Nanobody design against tubulin-specific chaperone A from Porphyridium purpureum

The starting design is a nanobody that lies against a helical face of the chaperone, with its framework and CDR2 reaching the target's N-terminus. The structures and outcomes here are all predictions from a structural model, and none has been checked by experiment.

Target sequence: MAAITARDLKIQTDVVRRLCKELDSYKSELHAHEEKVKQLSAEGEDEARLRQWSNVIEETRNMIPSTEARLSEAVSKLEDTLALAQTSSSSEMQKQIVETENVLERAK

Starting nanobody: EVQLVESGGGLVQTGDSLRLSCAASGSSLIFQLMAWFRQAPGKQRELVARVIIGEPPAYADFAKVRFTISRDTAKQTVYLQMSSLRPEDTAVYYCAVPLGGQIYWGQGTQVTVSS

Backbone model:
Amino acid sequence: MAAITARDLKIQTDVVRRLCKELDSYKSELHAHEEKVKQLSAEGEDEARLRQWSNVIEETRNMIPSTEARLSEAVSKLEDTLALAQTSSSSEMQKQIVETENVLERAK
Amino acid sequence: EVQLVESGGGLVQTGDSLRLSCAASGSSLIFQLMAWFRQAPGKQRELVARVIIGEPPAYADFAKVRFTISRDTAKQTVYLQMSSLRPEDTAVYYCAVPLGGQIYWGQGTQVTVSS
């Protein structure tokens, strides 16, 4: 087997893709929760229940920095592996390189 | 700027062993990936082995049994232990470090294996 394969690059690409999706999900969830709390507050919702929602919002907010750090590390590793992969002339590797470049562009 | 200095090459006989070293300097960053390439006369440069922090090393098929890559992260140094050398291993061996989407190369160290 070669010292770097299209499968090696694909695995790292999929990690970045998953972390991007996770980060987007946390940000969307946070926004939706914040909007819900605004609505409930305007409707006179119970103070204890608003506090419960505030706890949920803070928990979601705390996931964002850690997911961003994991994404940054995964992107750096993928960029380094991609640079090495570009020395390959394999057609299978070249197909994976295109996919990897697209994922890296979206992660920016 | 990253500078890479290979050493440990030389003229040896079939069956001998050699240990190549590559010291990286000019950056305080810990490199995620360090690699060895080789280029025989008239041939394309080919990947021999690579090591990524937190992953087991990987080798080209010709190197799997006879070569061992390792690194000393504190010294920013990568090694290639070559055993049972053959004339077809004759090449210039290059250290390579990707950083920021670019590959930094050393000047190379010549390994010549006579029969």

Numbering is sequential along each chain, not by an antibody scheme, and every mutation is in the binder. Binder Leu33, Phe37, Leu47 and Arg50 surround target Leu84, while Leu33 and Pro98 rest on target Asp80. Binder Arg50 and Glu55 form salt bridges with target Asp8 and Lys77, respectively, and binder Asp61 hydrogen-bonds to target Met1. Each candidate is made from and compared with the incumbent, the best design so far.

The first candidate is p.Gln32Arg + p.Pro98Val + p.Gly101Ala. In CDR1, Gln32 grazes target Ser76 and Asp80; in CDR3, Pro98 rests on target Asp80 and Gly101 brushes target Ala83. Predicted affinity falls sharply. No reliable pose emerges, so contacts cannot show which mutation is responsible.

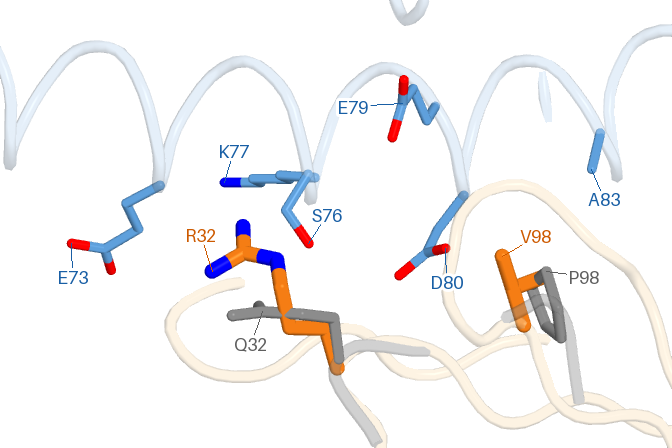
The p.Gln32Arg + p.Pro98Val mutations overlaid on the starting pose near target Glu73, Ser76 and Asp80, with old side chains gray, new ones orange and target residues blue. Only one of the repeated predictions is pictured each time, with dashes for its possible hydrogen bonds; some don't hold up in repeat predictions, and the text doesn't count them.

In p.Gln32Tyr + p.Arg50Ile + p.Pro98Arg, two neighbors of target Asp80 change along with CDR2's Arg50, which bonds to target Asp8 and the Ala3 backbone. The candidate ranks far lower, and its placement is uncertain. Isoleucine cannot make those polar bonds, which may be part of the cost.

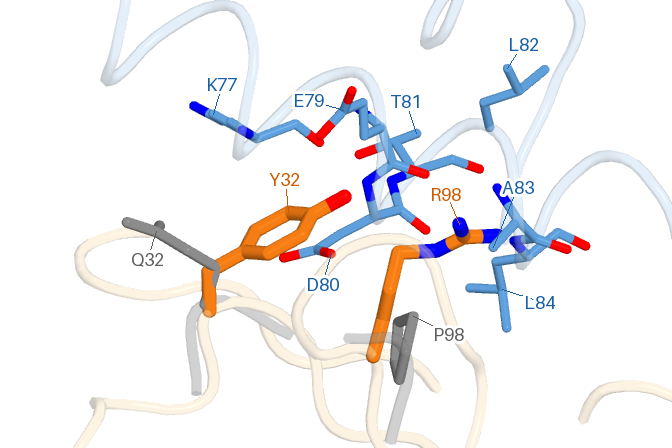
The p.Pro98Arg + p.Gln32Tyr mutations overlaid on the starting pose near target Lys77, Asp80 and Leu84.

Next, p.Gln32Arg + p.Leu33Ile + p.Pro98Val revisits positions 32 and 98 and changes Leu33, which lies against target Asp80 and Leu84. This is predicted to improve binding greatly, and it becomes the incumbent. Arg32 forms salt bridges with target Glu73 and Asp80, hydrogen-bonds to Ser76 and leans on Lys77. Ile33 and Val98 keep their predecessors' contacts. Binder Gly101 gains a backbone hydrogen bond to target Asp80, although Arg50 loses its salt bridge. A positive charge plausibly suits this acidic patch, but the first candidate also had Arg32 and Val98, so having Ile33, keeping Gly101, or both must matter.

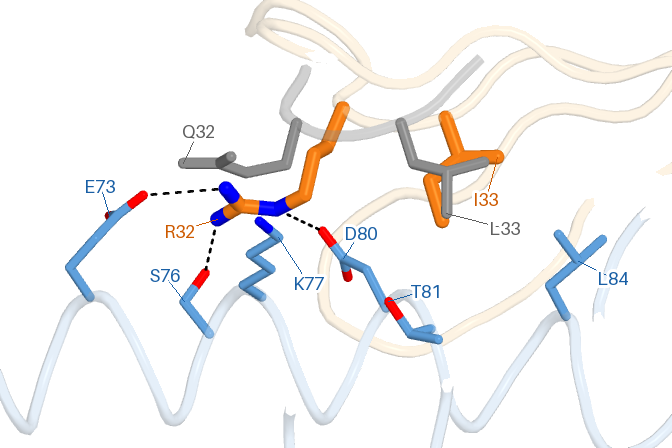
The p.Gln32Arg + p.Leu33Ile mutations beside target Glu73, Ser76, Asp80 and Leu84.

With p.Ile33Met + p.Gln102Glu, the residues replaced are Ile33, on target Asp80 and Leu84, and CDR3's Gln102, which skims target Ala83. The pair is predicted to be strongly deleterious. Met33 keeps target Leu84 but loses Asp80, while Glu102 stays peripheral and binder Arg50 regains its salt bridge. Flexible methionine may fill this spot less well than compact, branched isoleucine.

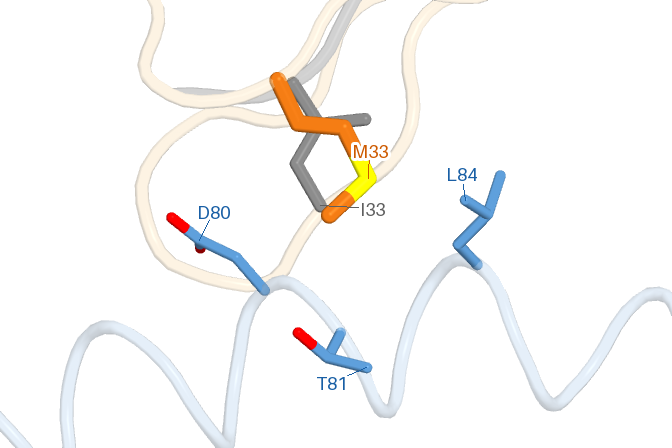
The p.Ile33Met mutation beside target Asp80, Thr81 and Leu84.

The CDR3 pair p.Leu99Ile + p.Ile103Leu exchanges isomers where Leu99 grazes target Asp80 and Ile103 grazes target Ala83, Leu84 and Thr87. It is predicted to be neutral, and the incumbent stays. Both contacts remain light, probably too light for side-chain shape to count.

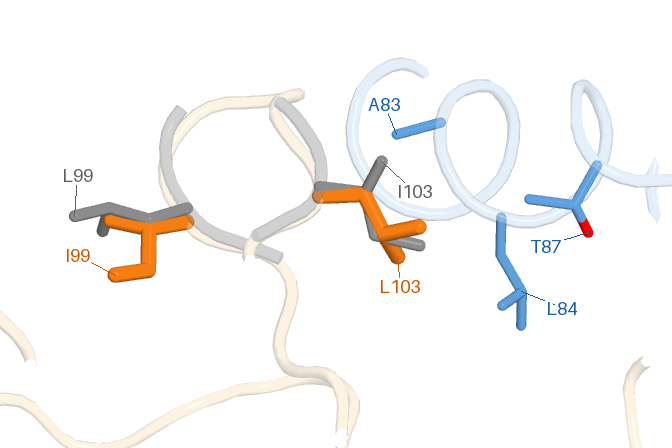
The p.Ile103Leu + p.Leu99Ile mutations near target Ala83, Leu84 and Thr87.

Candidate p.Glu55Thr + p.Gln102Leu replaces the CDR2 glutamate paired with target Lys77 and the glutamine near target Ala83. Predicted affinity falls. Thr55 makes no lasting contact and Leu102 adds none, so the lost salt bridge is the likeliest cause.

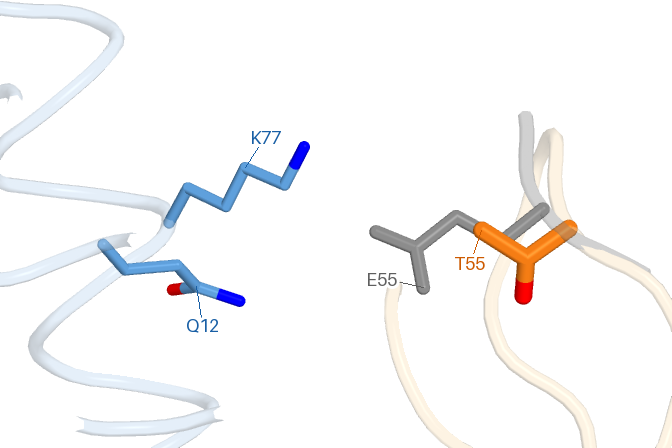
The p.Glu55Thr mutation near target Gln12 and Lys77.

In p.Arg32Asn + p.Gly100Arg + p.Gly101Tyr, all three original residues meet target Asp80: Arg32 by a salt bridge, Gly100 only lightly and Gly101 through its backbone. The result ranks far lower. Asn32 has only faint contacts, and Arg100 stays marginal. Tyr101 keeps the backbone bond and reaches target Glu79, but binder Phe37, Arg50 and Ala58 each lose a contact. Losing the arginine's network, perhaps with a shift caused by the bulky tyrosine, could explain this.

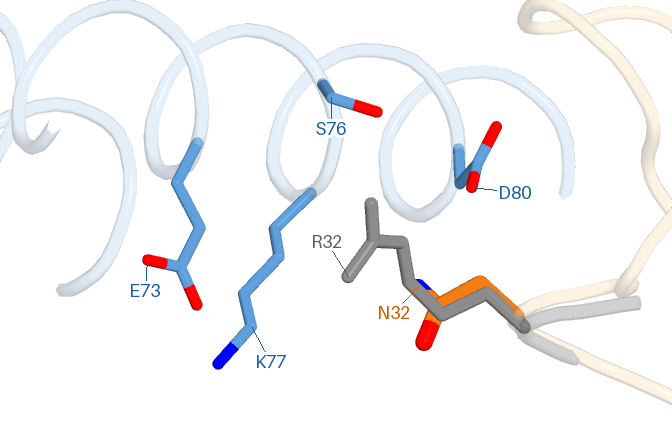
The p.Arg32Asn mutation beside target Glu73, Ser76, Lys77 and Asp80.

The mutations p.Val98Asn + p.Gly100Tyr affect a valine resting on target Asp80 and a glycine just brushing it. They are predicted to impair binding severely, and the model finds no dependable pose. A polar residue at 98 or a ring at 100 may unsettle CDR3.

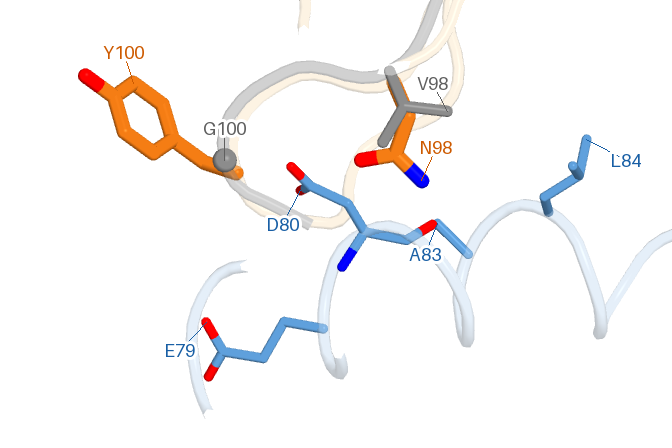
The p.Val98Asn + p.Gly100Tyr mutations overlaid on the incumbent's pose near target Glu79, Asp80 and Ala83.

Two aromatics enter with p.Ile33Phe + p.Leu99Tyr, where Ile33 contacts target Asp80 and Leu84 and Leu99 skims Asp80. This candidate ranks lower. Phe33 adds target Thr81, and Tyr99 remains peripheral. Binder Phe37 and Arg50 lose target Leu84 as Val98 gains it, suggesting that the larger ring at 33 displaces its neighbors.

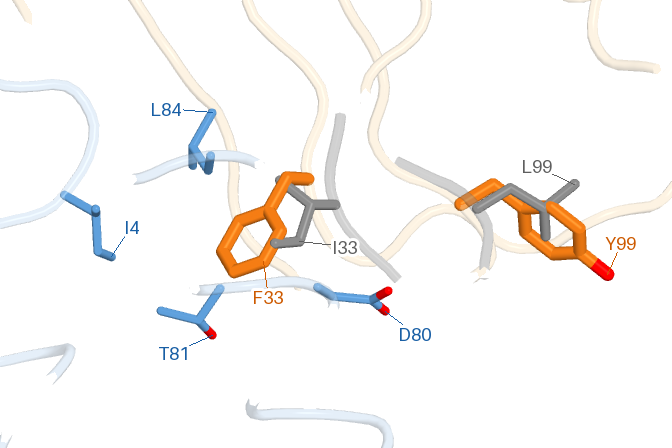
The p.Ile33Phe + p.Leu99Tyr mutations near target Ile4, Asp80, Thr81 and Leu84.

Candidate p.Arg32Asp + p.Arg50Phe + p.Gln102Met replaces the arginine bridging target Glu73 and Asp80, the arginine bonded to target Ala3, and the glutamine near target Ala83. Predicted affinity drops steeply, with no trustworthy pose. Asp32 would face two like charges and Phe50 cannot keep the hydrogen bond, so either could contribute.

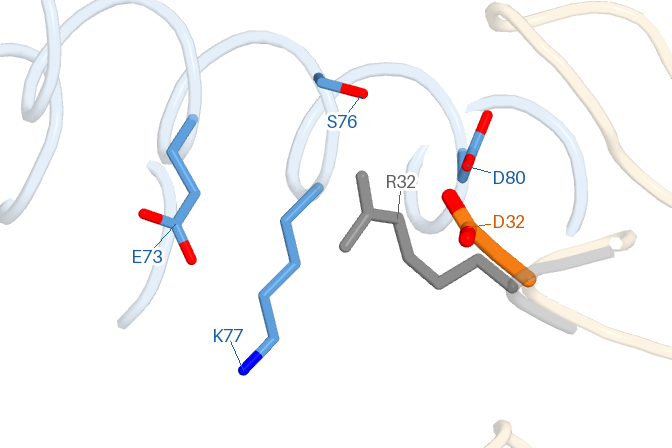
The p.Arg32Asp mutation near target Glu73, Ser76, Lys77 and Asp80.

In p.Tyr59Trp + p.Gly101Arg, CDR2's Tyr59 starts out grazing target Met1, Ala2 and Ala3, and Gly101 bonds to target Asp80. The combination is predicted to be highly deleterious and cannot be placed with confidence. Both mutations add bulk, and position 101 may need glycine's small size or backbone freedom.

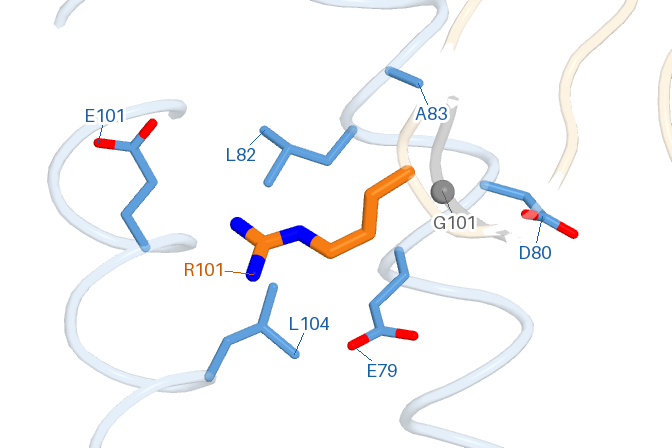
The p.Gly101Arg mutation near target Glu79, Asp80 and Ala83.

The set p.Arg32Asn + p.Ile33Tyr + p.Gly101Arg changes three residues that hold target Asp80, by salt bridge, packing and backbone bond respectively. It ranks far lower. The pose is unresolved, though disturbing all three contacts at once is a plausible cause.

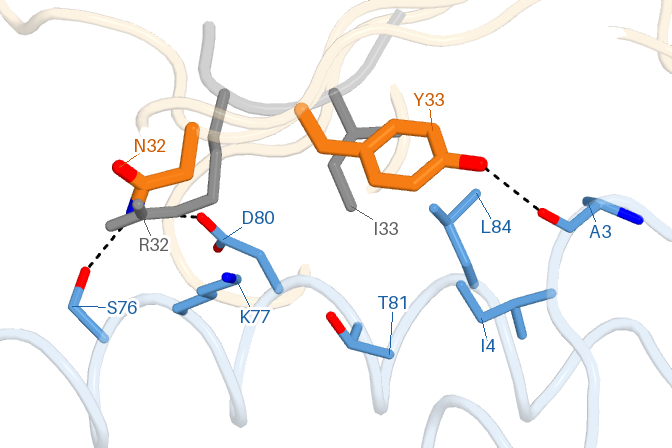
The p.Arg32Asn + p.Ile33Tyr mutations near target Lys77, Asp80, Thr81 and Leu84.

With p.Tyr59Val + p.Gln102Glu, the changes fall on light contacts, Tyr59 at the target's N-terminus and Gln102 at target Ala83. Predicted affinity rises, and both mutations join the incumbent. Val59 brushes only target Ala3 and Glu102 still skims Ala83, so the contacts do not explain the gain. Glu102 is tolerated here, which points to Met33 as the problem in their earlier pairing.

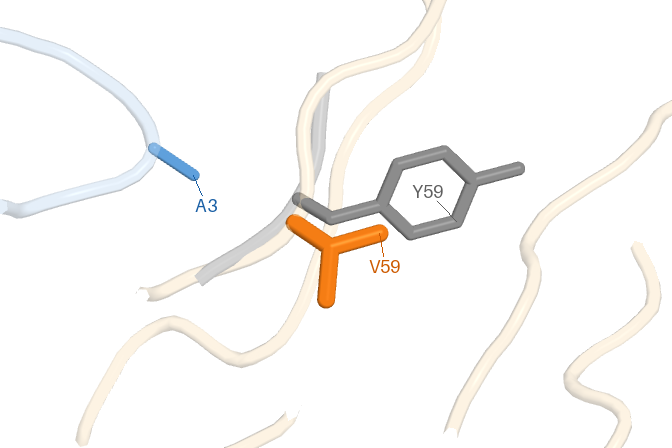
The p.Tyr59Val mutation beside target Ala3.

Next is p.Arg32Pro + p.Ile33Leu + p.Arg50Tyr. Arg32 holds the target's acidic patch, Ile33 lies on target Asp80 and Leu84, and Arg50 bonds to the target Ala3 backbone. The trio is predicted to impair binding greatly. Pro32 scarcely reaches target Asp80, Leu33 keeps only Leu84, and Tyr50 rests on Ile4 and Leu84 without the hydrogen bond. Nonpolar contact apparently does not repay the polar bonds lost at both sites.

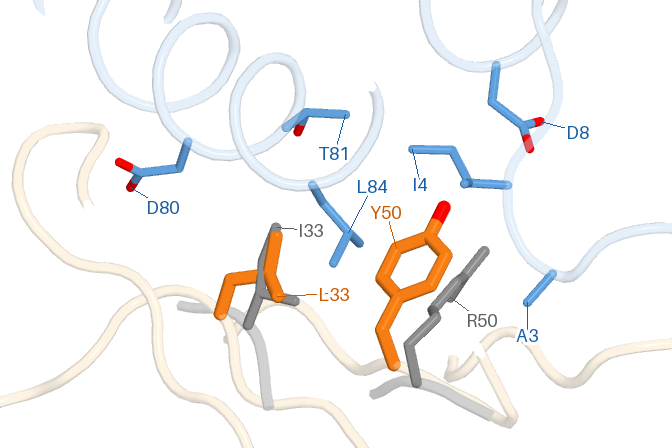
The p.Arg50Tyr + p.Ile33Leu mutations near target Ala3, Ile4, Asp80 and Leu84.

Candidate p.Ile33Pro + p.Val98Ser replaces two branched side chains lying against target Asp80. Predicted affinity falls a long way, and no convincing pose remains. Proline may distort CDR1, while serine offers less packing surface than valine.

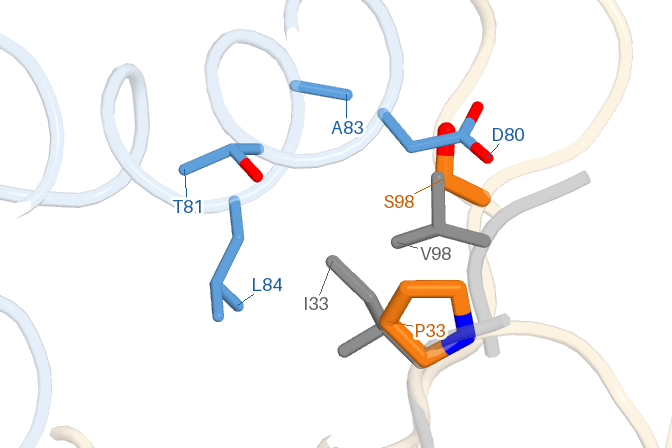
The p.Ile33Pro + p.Val98Ser mutations overlaid on the incumbent's pose near target Asp80, Thr81 and Leu84.

In p.Arg32Tyr + p.Gly100Arg, the arginine paired with target Glu73 and Asp80 changes together with the glycine grazing Asp80. This is predicted to be beneficial, and it becomes the incumbent. Tyr32 gives up the salt bridges but still lies on target Lys77 and Asp80, and it hydrogen-bonds to Gln12. Binder Ile33 moves from target Leu84 to Thr81, Arg50 regains target Asp8, and Glu55 loses target Lys77. Arg100 makes little contact. The ring's packing and longer-reaching hydroxyl may replace the charge pairs, or Arg100 may supply general attraction to the acidic surface; the two effects are not separated.

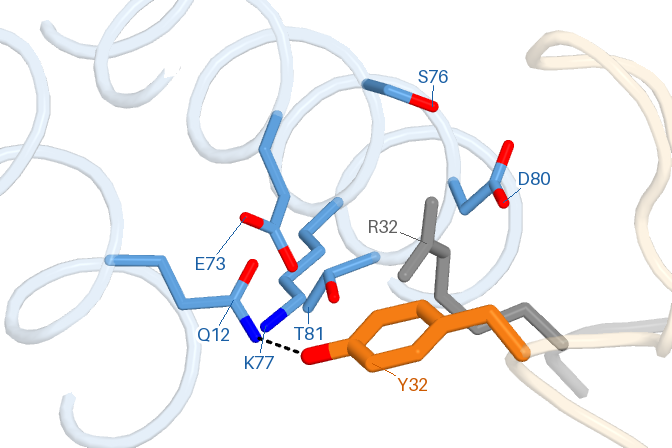
The p.Arg32Tyr mutation among target Gln12, Glu73, Lys77 and Asp80.

The pair p.Tyr32Asn + p.Ile33Leu replaces the tyrosine spanning target Gln12, Lys77 and Asp80 and the isoleucine on target Asp80 and Thr81. It ranks lower. Asn32 hydrogen-bonds to target Ser76 and Asp80, and CDR2 gains contacts with target Lys77, but the Gln12 bond is gone and Leu33 touches only target Leu84. The new bonds seem not to offset the loss of the ring and the isoleucine's fit.

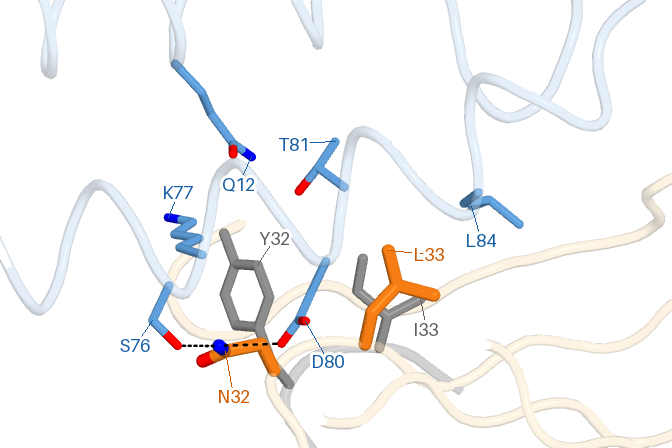
The p.Tyr32Asn + p.Ile33Leu mutations near target Gln12, Ser76, Asp80 and Leu84.

The best design overall carries p.Gln32Tyr + p.Leu33Ile + p.Tyr59Val + p.Pro98Val + p.Gly100Arg + p.Gln102Glu. Its predicted binding is far better than that of the starting design, and its interface is modelled with confidence.

Final nanobody: EVQLVESGGGLVQTGDSLRLSCAASGSSLIFYIMAWFRQAPGKQRELVARVIIGEPPAVADFAKVRFTISRDTAKQTVYLQMSSLRPEDTAVYYCAVVLRGEIYWGQGTQVTVSS

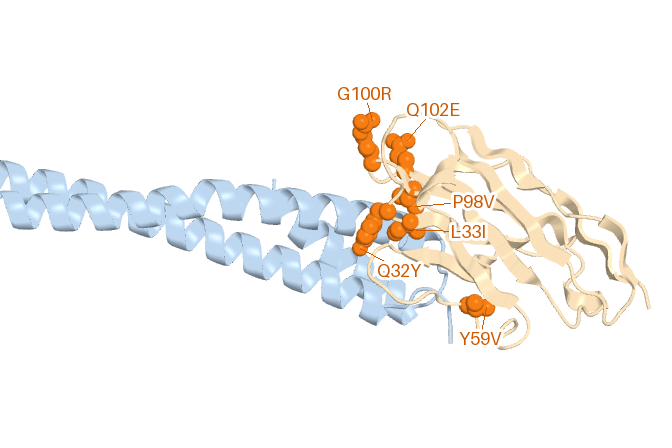
The final complex, with the target pale blue, the binder pale orange and side chains that differ from the start as orange spheres.

The predictions favor a binder that closely surrounds target Asp80. Binder position 32 does best with a long side chain that lies along target Lys77 and Asp80 and ends in a polar group, either tyrosine or arginine. Compact, branched Ile33 and Val98 pack beside it, and Gly101 supplies a backbone hydrogen bond. Binder Phe37, Leu47 and Arg50 cover hydrophobic target Leu84, while Arg50 and Asp61 hold the target's N-terminal region through polar bonds. The outer positions can accommodate Val59, Arg100 and Glu102. Binder Glu55 appears useful while paired with target Lys77, but it ends up near the like charge of target Asp8.

The predictions disfavor short or acidic residues at 32, replacing Ile33, polar residues at 98, and giving up Arg50 or Gly101. Every candidate changes several residues, so these preferences are inferred from combinations.